Reading edits in a minibinder for an archaeal fumarate hydratase

Target, an archaeal fumarate hydratase or possibly one domain of it: MAVRLRTPLGEEDILTLRAGDVVHLSGTVYTARDSAHRKILELAGKGELPLDLEGAVIYHCGPVVRKGCGGYEVVSAGPTTSARMNRYLEGILPLGVRGIIGKGGMNPAPFKGRAVYFAFTGGAGSLAAKSIKKVREVLWLDELGTPEAVWVLEVEDFPLLVAIDANGSSLYGR

Starting minibinder: MEYPPFTPETHRSLVDKLVAAGLSEEEAEELVIDVVVMIILYMDEMRRRRERGESLNQSFFEFFR

Predicted starting complex, target first:
């Protein structure tokens, strides 16, 4: 059976996961691509970040959304390539982020003792949307646009593969 | 009931076979992980259908068509 995880993730959650574990993740997840990362780091440096990222999970994703009667609905939420965000890891992880969801992997060294990388697949964005139950809010939508905004999502039983663990193991050979 | 073991060793073995077949290391690594995630998604859906008494008559390839 899969390991059940709930955000915010604790230190014990991170240290017990091993590369190859299957998890079902529930709770709040934050989408971010390049512009969102830059914005987060800019505001954190000023002490003005309007987010508490302690134990947070960031999903490298530009979701497809539509506006419905009760707010936004996520139609599709496939991952974008994580390697592009390697440059932000040293700034992001100290903010308390303990999980990153993406595809293609990342540099494993920054994750040691700190965080876990979860893999998902780009072909399954509509399946990811089934796990997304609610859009809690969106940050910087007008400034960054839909794919680059931070979408604050509530997920339930989001199936993920641990691909880089906090103990030094990676499913990626690099 | 349980997922197949997705260990670093089994992943490396599959990657090596794909590289021998002509893929780059990077292509092989991404393909293996994509397929593993697809297996997880398919198994989760079939388990949900079994729990609801729904038909299980859909193959892996049809599910991802």
């Amino acid at each position: 059976m899969a390991v059940r995880l709930r955000t915010p993730l604790g230190e014990e959650d991170i240290l017990t996961l091993r590369a190859g574990d299957v998890v079902h993740l529930s709770g709040t997840v934050y989408t971010a691509r390049d512009s969102a990362h830059r914005k987060i780091l800019e505001l954190a440096g000023k002490g003005e970040l309007p987010l508490d990222l302690e134990g947070a999970v960031i999903y490298h994703c530009g979701p497809v959304v539509r506006k419905g009667c009760g707010g936004y609905e996520v139609v599709s939420a496939g991952p974008t390539t994580s390697a592009r965000m390697n440059r932000y890891l040293e700034g992001i992880l100290p903010l308390g982020v303990r999980g990153i969801i993406g595809k293609g992997g990342m540099n494993p060294a920054p994750f040691k003792g700190r965080a876990v990388y979860f893999a998902f697949t780009g072909g399954a964005g509509s399946l990811a949307a089934k796990s997304i139950k609610k859009v809690r809010e969106v940050l910087w939508l007008d400034e960054l646009g839909t794919p680059e905004a931070v979408w604050v999502l509530e997920v339930e039983d989001f199936p993920l593969l641990v691909a880089i663990d906090a103990n030094g193991s990676s499913l990626y050979g690099r | 009931m349980e997922y197949p073991p997705f260990t670093p060793e089994t992943h490396r073995s599959l990657v090596d076979k794909l590289v021998a077949a002509g893929l780059s290391e990077e292509e092989a690594e991404e393909l293996v992980i994509d397929v593993v995630v697809m297996i997880i998604l398919y198994m989760d859906e079939m388990r949900r259908r079994r729990e609801r008494g729904e038909s299980l008559n859909q193959s892996f390839f049809e599910f991802f068509r």

The site includes the target's strand residues V22, H24 and L161, loop residues F120, T121, L171 and Y172, and helical L127. The binder meets it with an opening loop and three helices. Every structure and outcome here is a computed prediction, with no binding measurement behind it.

Each variant edits the current lead, initially the starting design. Residues belong to the binder unless marked as the target's.

What do Y3V, P8A and H11E do to binding?

Result: Predicted binding is much weaker. In the opening loop, V3 still touches target V22 but lacks the tyrosine's hydrogen bond to target H24 and contact with target A2. In helix 1, A8 leaves target L171, though E11 stays against it. Losing both the Y3 and P8 rings may be costly.

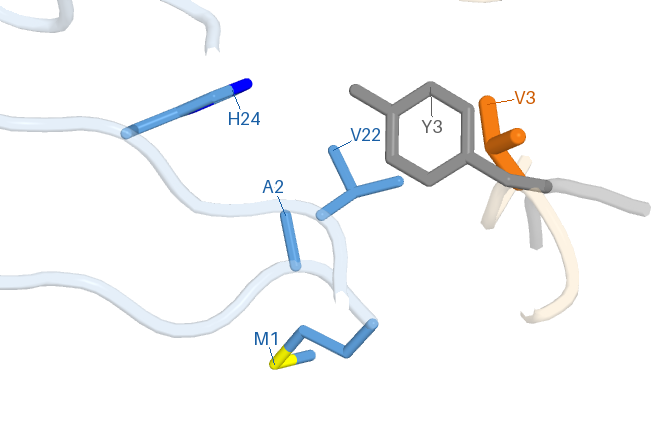
Y3V near target A2, V22 and H24, with the old side chain gray, the new one orange and target residues blue. Dashes in these pictures mark polar contacts in a single prediction; a bond that most other predictions lack is treated as absent in the text.

How do E29L, E30L and L41F fare in helix 2?

Result: Predicted affinity falls sharply. The leucines lie against target Y172, but cannot make the glutamates' hydrogen bonds to the backbone of target G173 and G104. F41 keeps the old hydrophobic partners and adds target F158, so extra contact does not guarantee improvement.

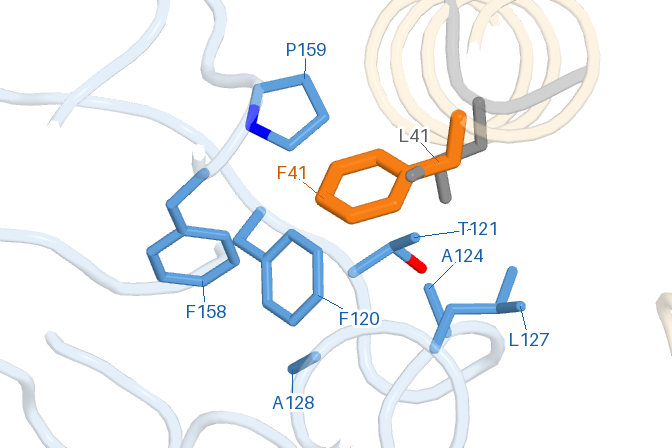
L41F among target F120, L127, F158 and P159.

What follows from E2P and V37I?

Result: Predicted binding is essentially unchanged, and the lead stands. Position 2 hardly touched the target anyway. In helix 2, I37 keeps target F120 and T121 and trades target L161 for A119, suggesting room for a slightly larger hydrophobe.

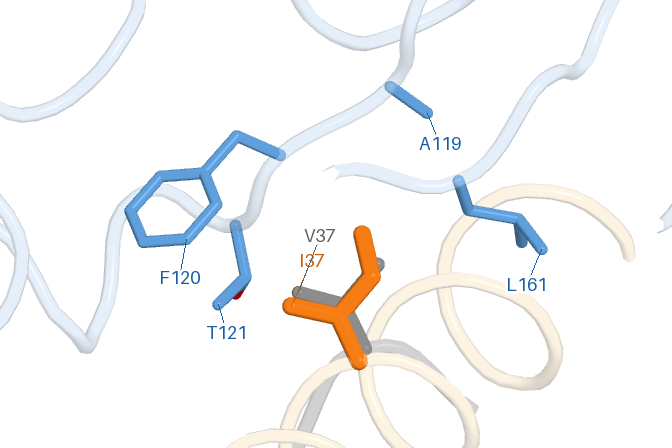
V37I beside target A119, F120, T121 and L161.

What happens with E30Q, D34E and L41V?

Result: The variant is predicted to bind more weakly. Q30 and E34 preserve the hydrogen bonds to target G104 and T121. The shorter V41 no longer reaches target P159, a plausible cost, though the edits are not separated.

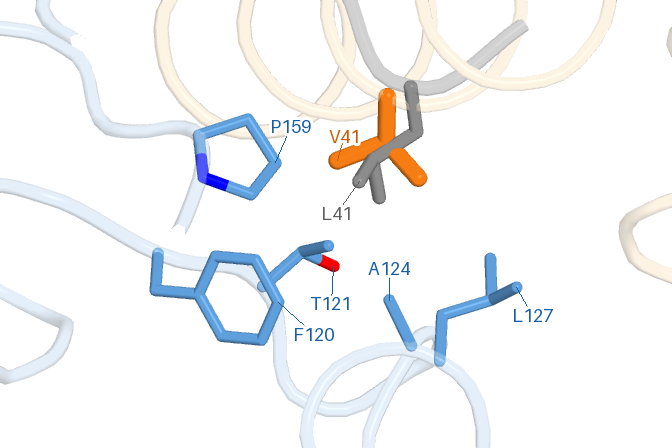
L41V with target F120, L127 and P159.

How does the pair T10K and I33V compare?

Result: Predicted affinity rises, and this becomes the current lead. Position 10 in helix 1 has no lasting target contact either way, and V33 rests on target Y172 as isoleucine did. E30 now touches target G104 without its hydrogen bond. These contacts do not explain the gain.

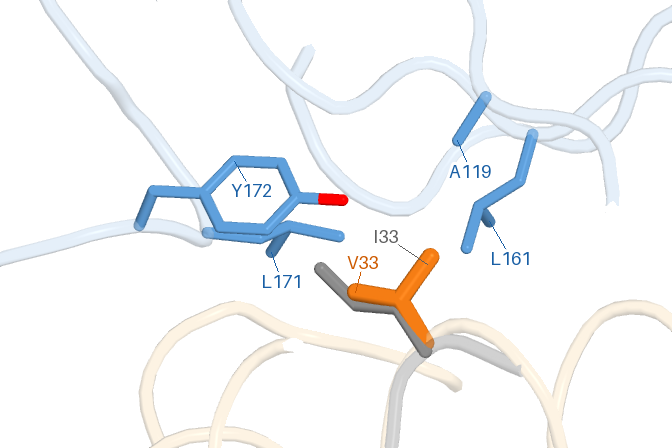
I33V near target L171 and Y172.

What is the effect of Y3L, R12Q and I40L?

Result: Predicted binding is far weaker. L3 loses the tyrosine's hold on target M1, A2, V22 and H24. In helix 1, Q12 gives up a backbone hydrogen bond to target G173, along with a like-charge encounter with target R174. L40 in helix 2 keeps target V22 and L161, so the losses at positions 3 and 12 are the more visible suspects.

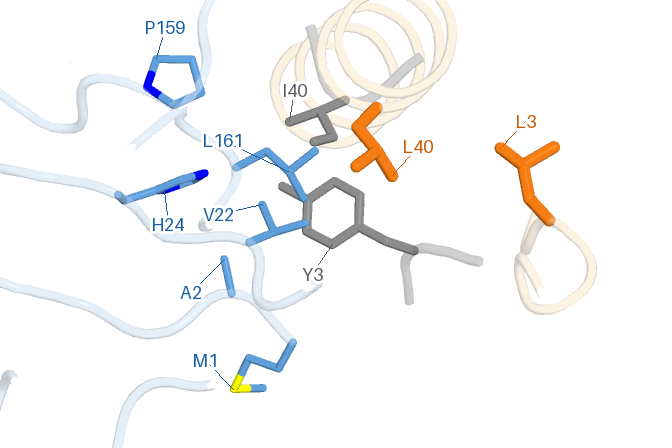
I40L and Y3L with target A2, V22, H24 and L161.

Where do F6Y and V33D take the design?

Result: It is predicted to bind much more weakly. The binder shifts, loop residue 6 moves from target V22 to L171, and Y3 loses packing. D33 remains against target Y172, but a carboxylate probably suits this largely nonpolar patch poorly.

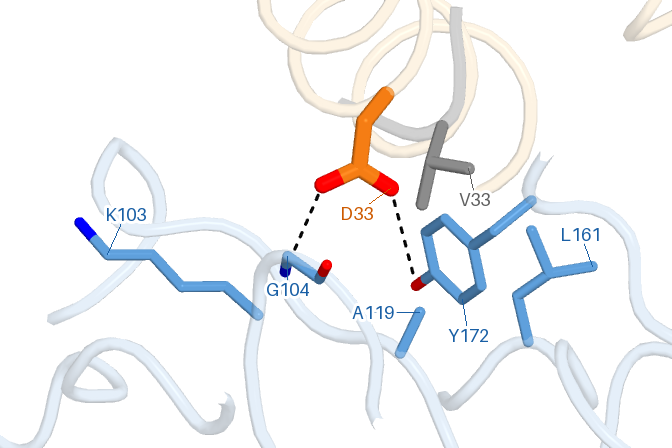
V33D near target A119, L161 and Y172.

What comes of K10T, H11S and V33I?

Result: Predicted affinity stays about level, so the lead is kept. T10 remains off the target. S11 only grazes target L171, losing histidine's hydrogen bond to its backbone, while I33 touches it as well as target Y172. The changes may offset each other.

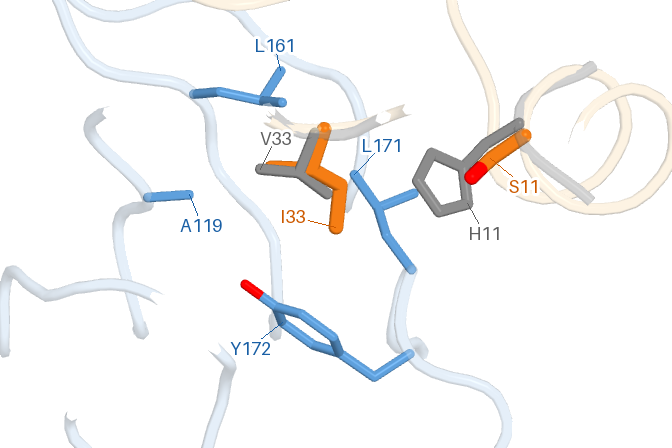
V33I and H11S with target L171 and Y172.

How does binding respond to F6M and I40L?

Result: Predicted affinity drops steeply. Flexible M6 leaves target V22 and merely brushes target A19 and G20. L40 loses target L161, and P8 comes off target L171. Keeping side chains hydrophobic is evidently not enough; shape probably matters too.

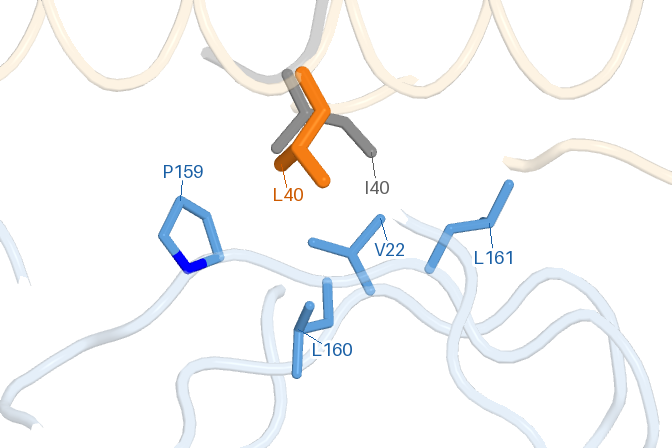
I40L beside target V22 and L161.

What do M1L, F6I and H11S bring?

Result: Predicted binding is stronger, making this the current lead. L1 stays clear of the target. I6 exchanges target V22 for G20 and L171, S11 retains the backbone hydrogen bond to target L171, and P8 adds target S170. A compact, branched residue at position 6 may help seat this end, although no variant isolates it.

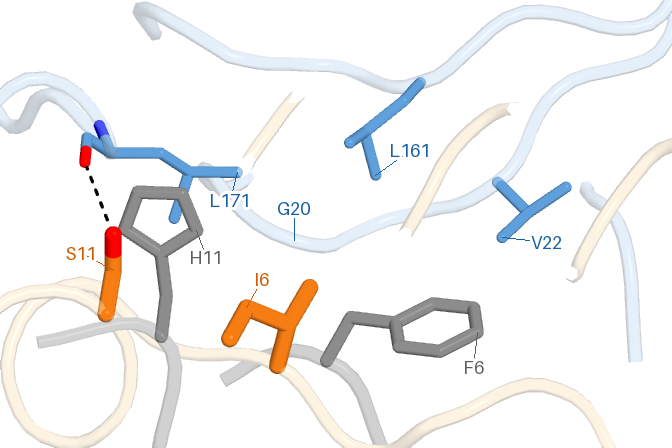
F6I and H11S with target G20, V22 and L171.

How do P8E and V36Q turn out?

Result: A large fall in affinity is predicted. Proline lay against target A19, S170 and L171; glutamate holds none of them. I6 also loses its contacts, and S11 its hydrogen bond. In helix 2, Q36 still meets target L161, but sets a polar amide against a hydrocarbon side chain.

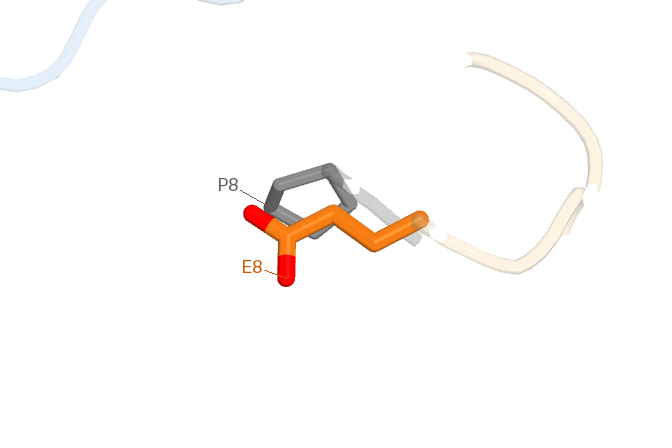
P8E, with the old binder laid onto the new pose and no target residue close enough to draw.

What about I6S, E29V and E30L?

Result: Predicted binding is much weaker. Small, polar S6 loses target L171 and scarcely reaches target G20, while Y3 loses its hydrogen bond to target H24. V29 and L30 both touch target Y172, which apparently cannot compensate for the loosened loop.

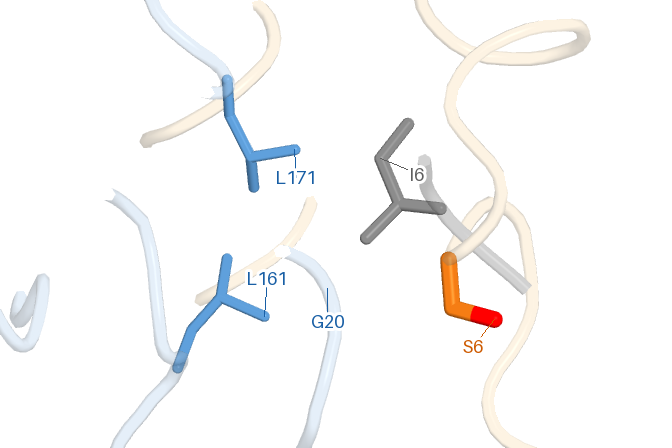
I6S near target G20, L161 and L171.

What changes with E29P, V33A and D34E?

Result: Predicted affinity falls. A33 keeps target Y172 but is too short for target L171, which I6 also loses. E34 retains the hydrogen bond to target T121. P29 still touches target Y172, though proline lacks a backbone NH and may strain helix 2.

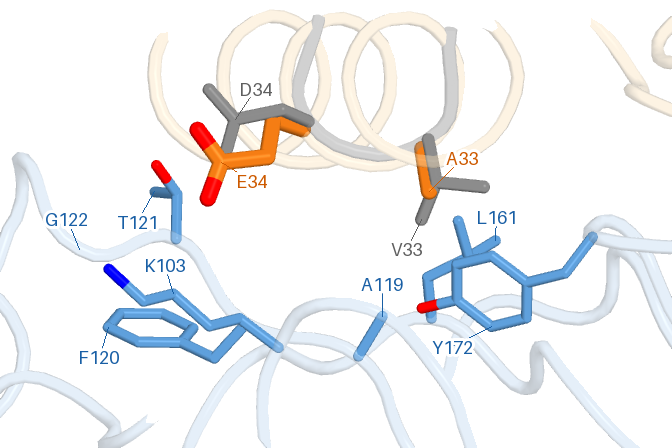
D34E and V33A with target T121 and Y172.

How does the combination T7K, E29D and F63Y do?

Result: It is predicted to bind far more weakly. D29 gains a backbone hydrogen bond to target G173, and Y63 in helix 3 stays on target L127. Loop residue 7 loses its faint touch on target L171, however, and I6's packing and S11's hydrogen bond there disappear too.

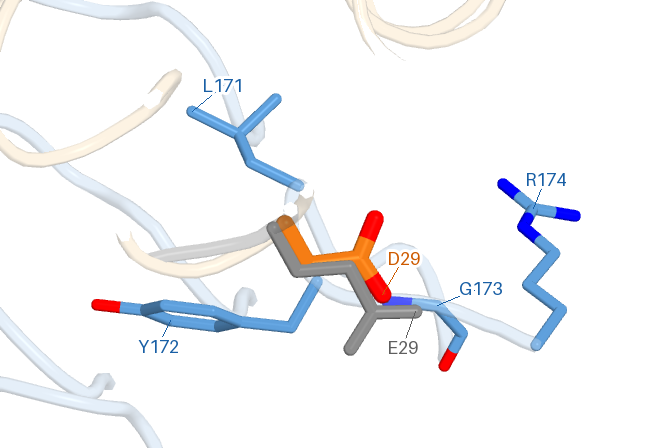
E29D near target Y172, G173 and R174.

What if E29D and F63Y come with F64P instead?

Result: Predicted binding is weaker than the lead's. D29 again bonds to target G173, but neither Y63 nor P64 holds target L127, which F63 touched and F64 grazed. Proline may disturb the end of helix 3.

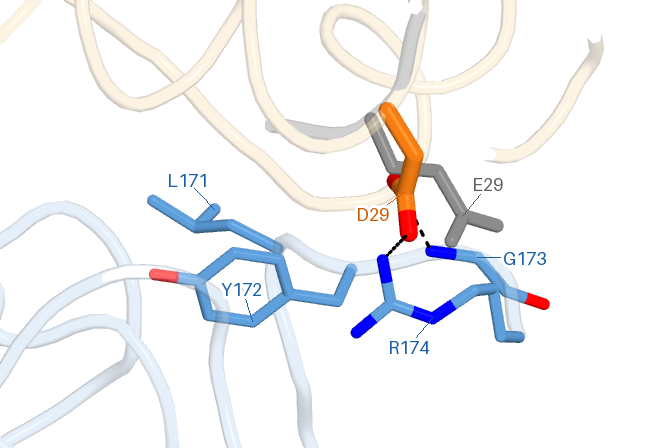
E29D with target L171, Y172 and G173.

What is the outcome of P8N, E29V and L41M?

Result: Predicted affinity falls a long way. The binder shifts, N8 loses all of proline's contacts, and I6 comes away too. V29 keeps target Y172, while M41 trades target L127 for L160. The loss at position 8 echoes those with alanine and glutamate.

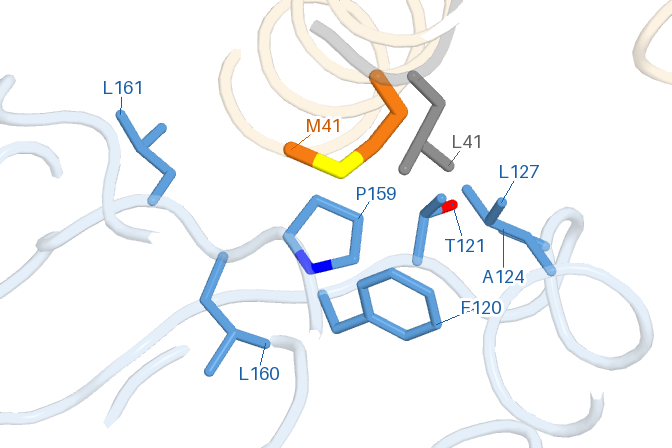
P8N's companion edit L41M among target F120, L127, P159 and L160.

What do S13A in helix 1 and I39L and M43V in helix 2 do?

Result: The variant is predicted to bind more tightly and becomes the current lead. None of these positions has a lasting target contact before or after. Alanine and leucine favor helices, so the binder's own fold may benefit, but the interface offers no explanation.

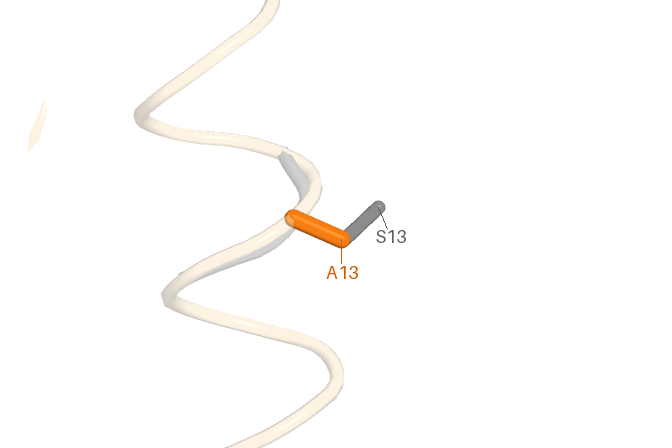
S13A, with no target residue close enough to draw.

How do V33I, V43M and L56P compare?

Result: Predicted binding is weaker. I33 touches target L171 and Y172 just as valine did, and neither position 43 nor loop position 56 engages the target. The contacts leave this loss unexplained.

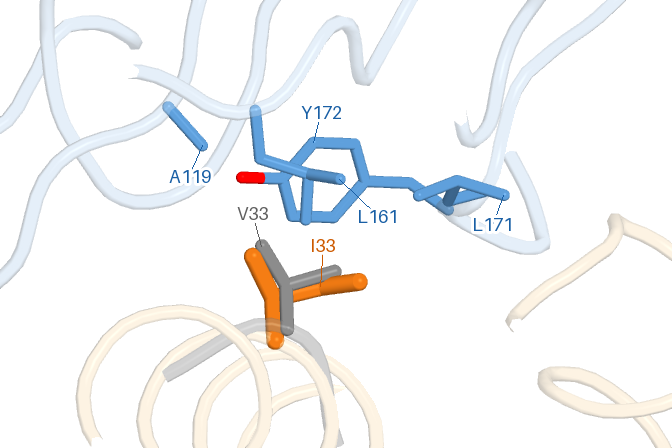
V33I beside target L171 and Y172.

The best design overall carries M1L, F6I, T10K, H11S, S13A, I33V, I39L and M43V, and is predicted to bind much more tightly than the start.

Its sequence: LEYPPITPEKSRALVDKLVAAGLSEEEAEELVVDVVVMLILYVDEMRRRRERGESLNQSFFEFFR

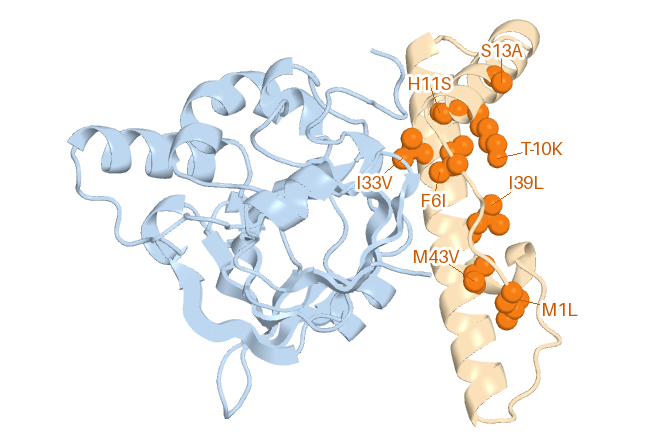
The whole final complex, with the target pale blue, the binder pale orange and side chains that differ from the start as orange spheres.

What does this target want? Because edits came in groups, preferences at single positions are inferences. Near the binder's beginning, the predictions favor Y3, whose ring covers target V22 and which hydrogen-bonds to target H24. They also favor branched I6, rigid P8 and a hydrogen-bonding residue such as S11 around target L171.

Along helix 2, they favor aliphatic side chains of the right shape: V33 against target L171 and Y172, V36 and I40 against target L161, valine or isoleucine at 37 against target F120 and T121, and L41 between target F120, L127 and P159. Polar groups border this strip, with E29 forming a salt bridge to target R174 and D44 a hydrogen bond to target H24. F63 adds a ring against target L127.

The predictions argue against replacing Y3, P8, E29, I40 or L41, putting polar groups at 6, 33 or 36, and introducing proline into the helices, since every variant tried with such an edit has weaker predicted binding. Positions away from the target also deserve attention, as they can raise predicted affinity without adding a contact.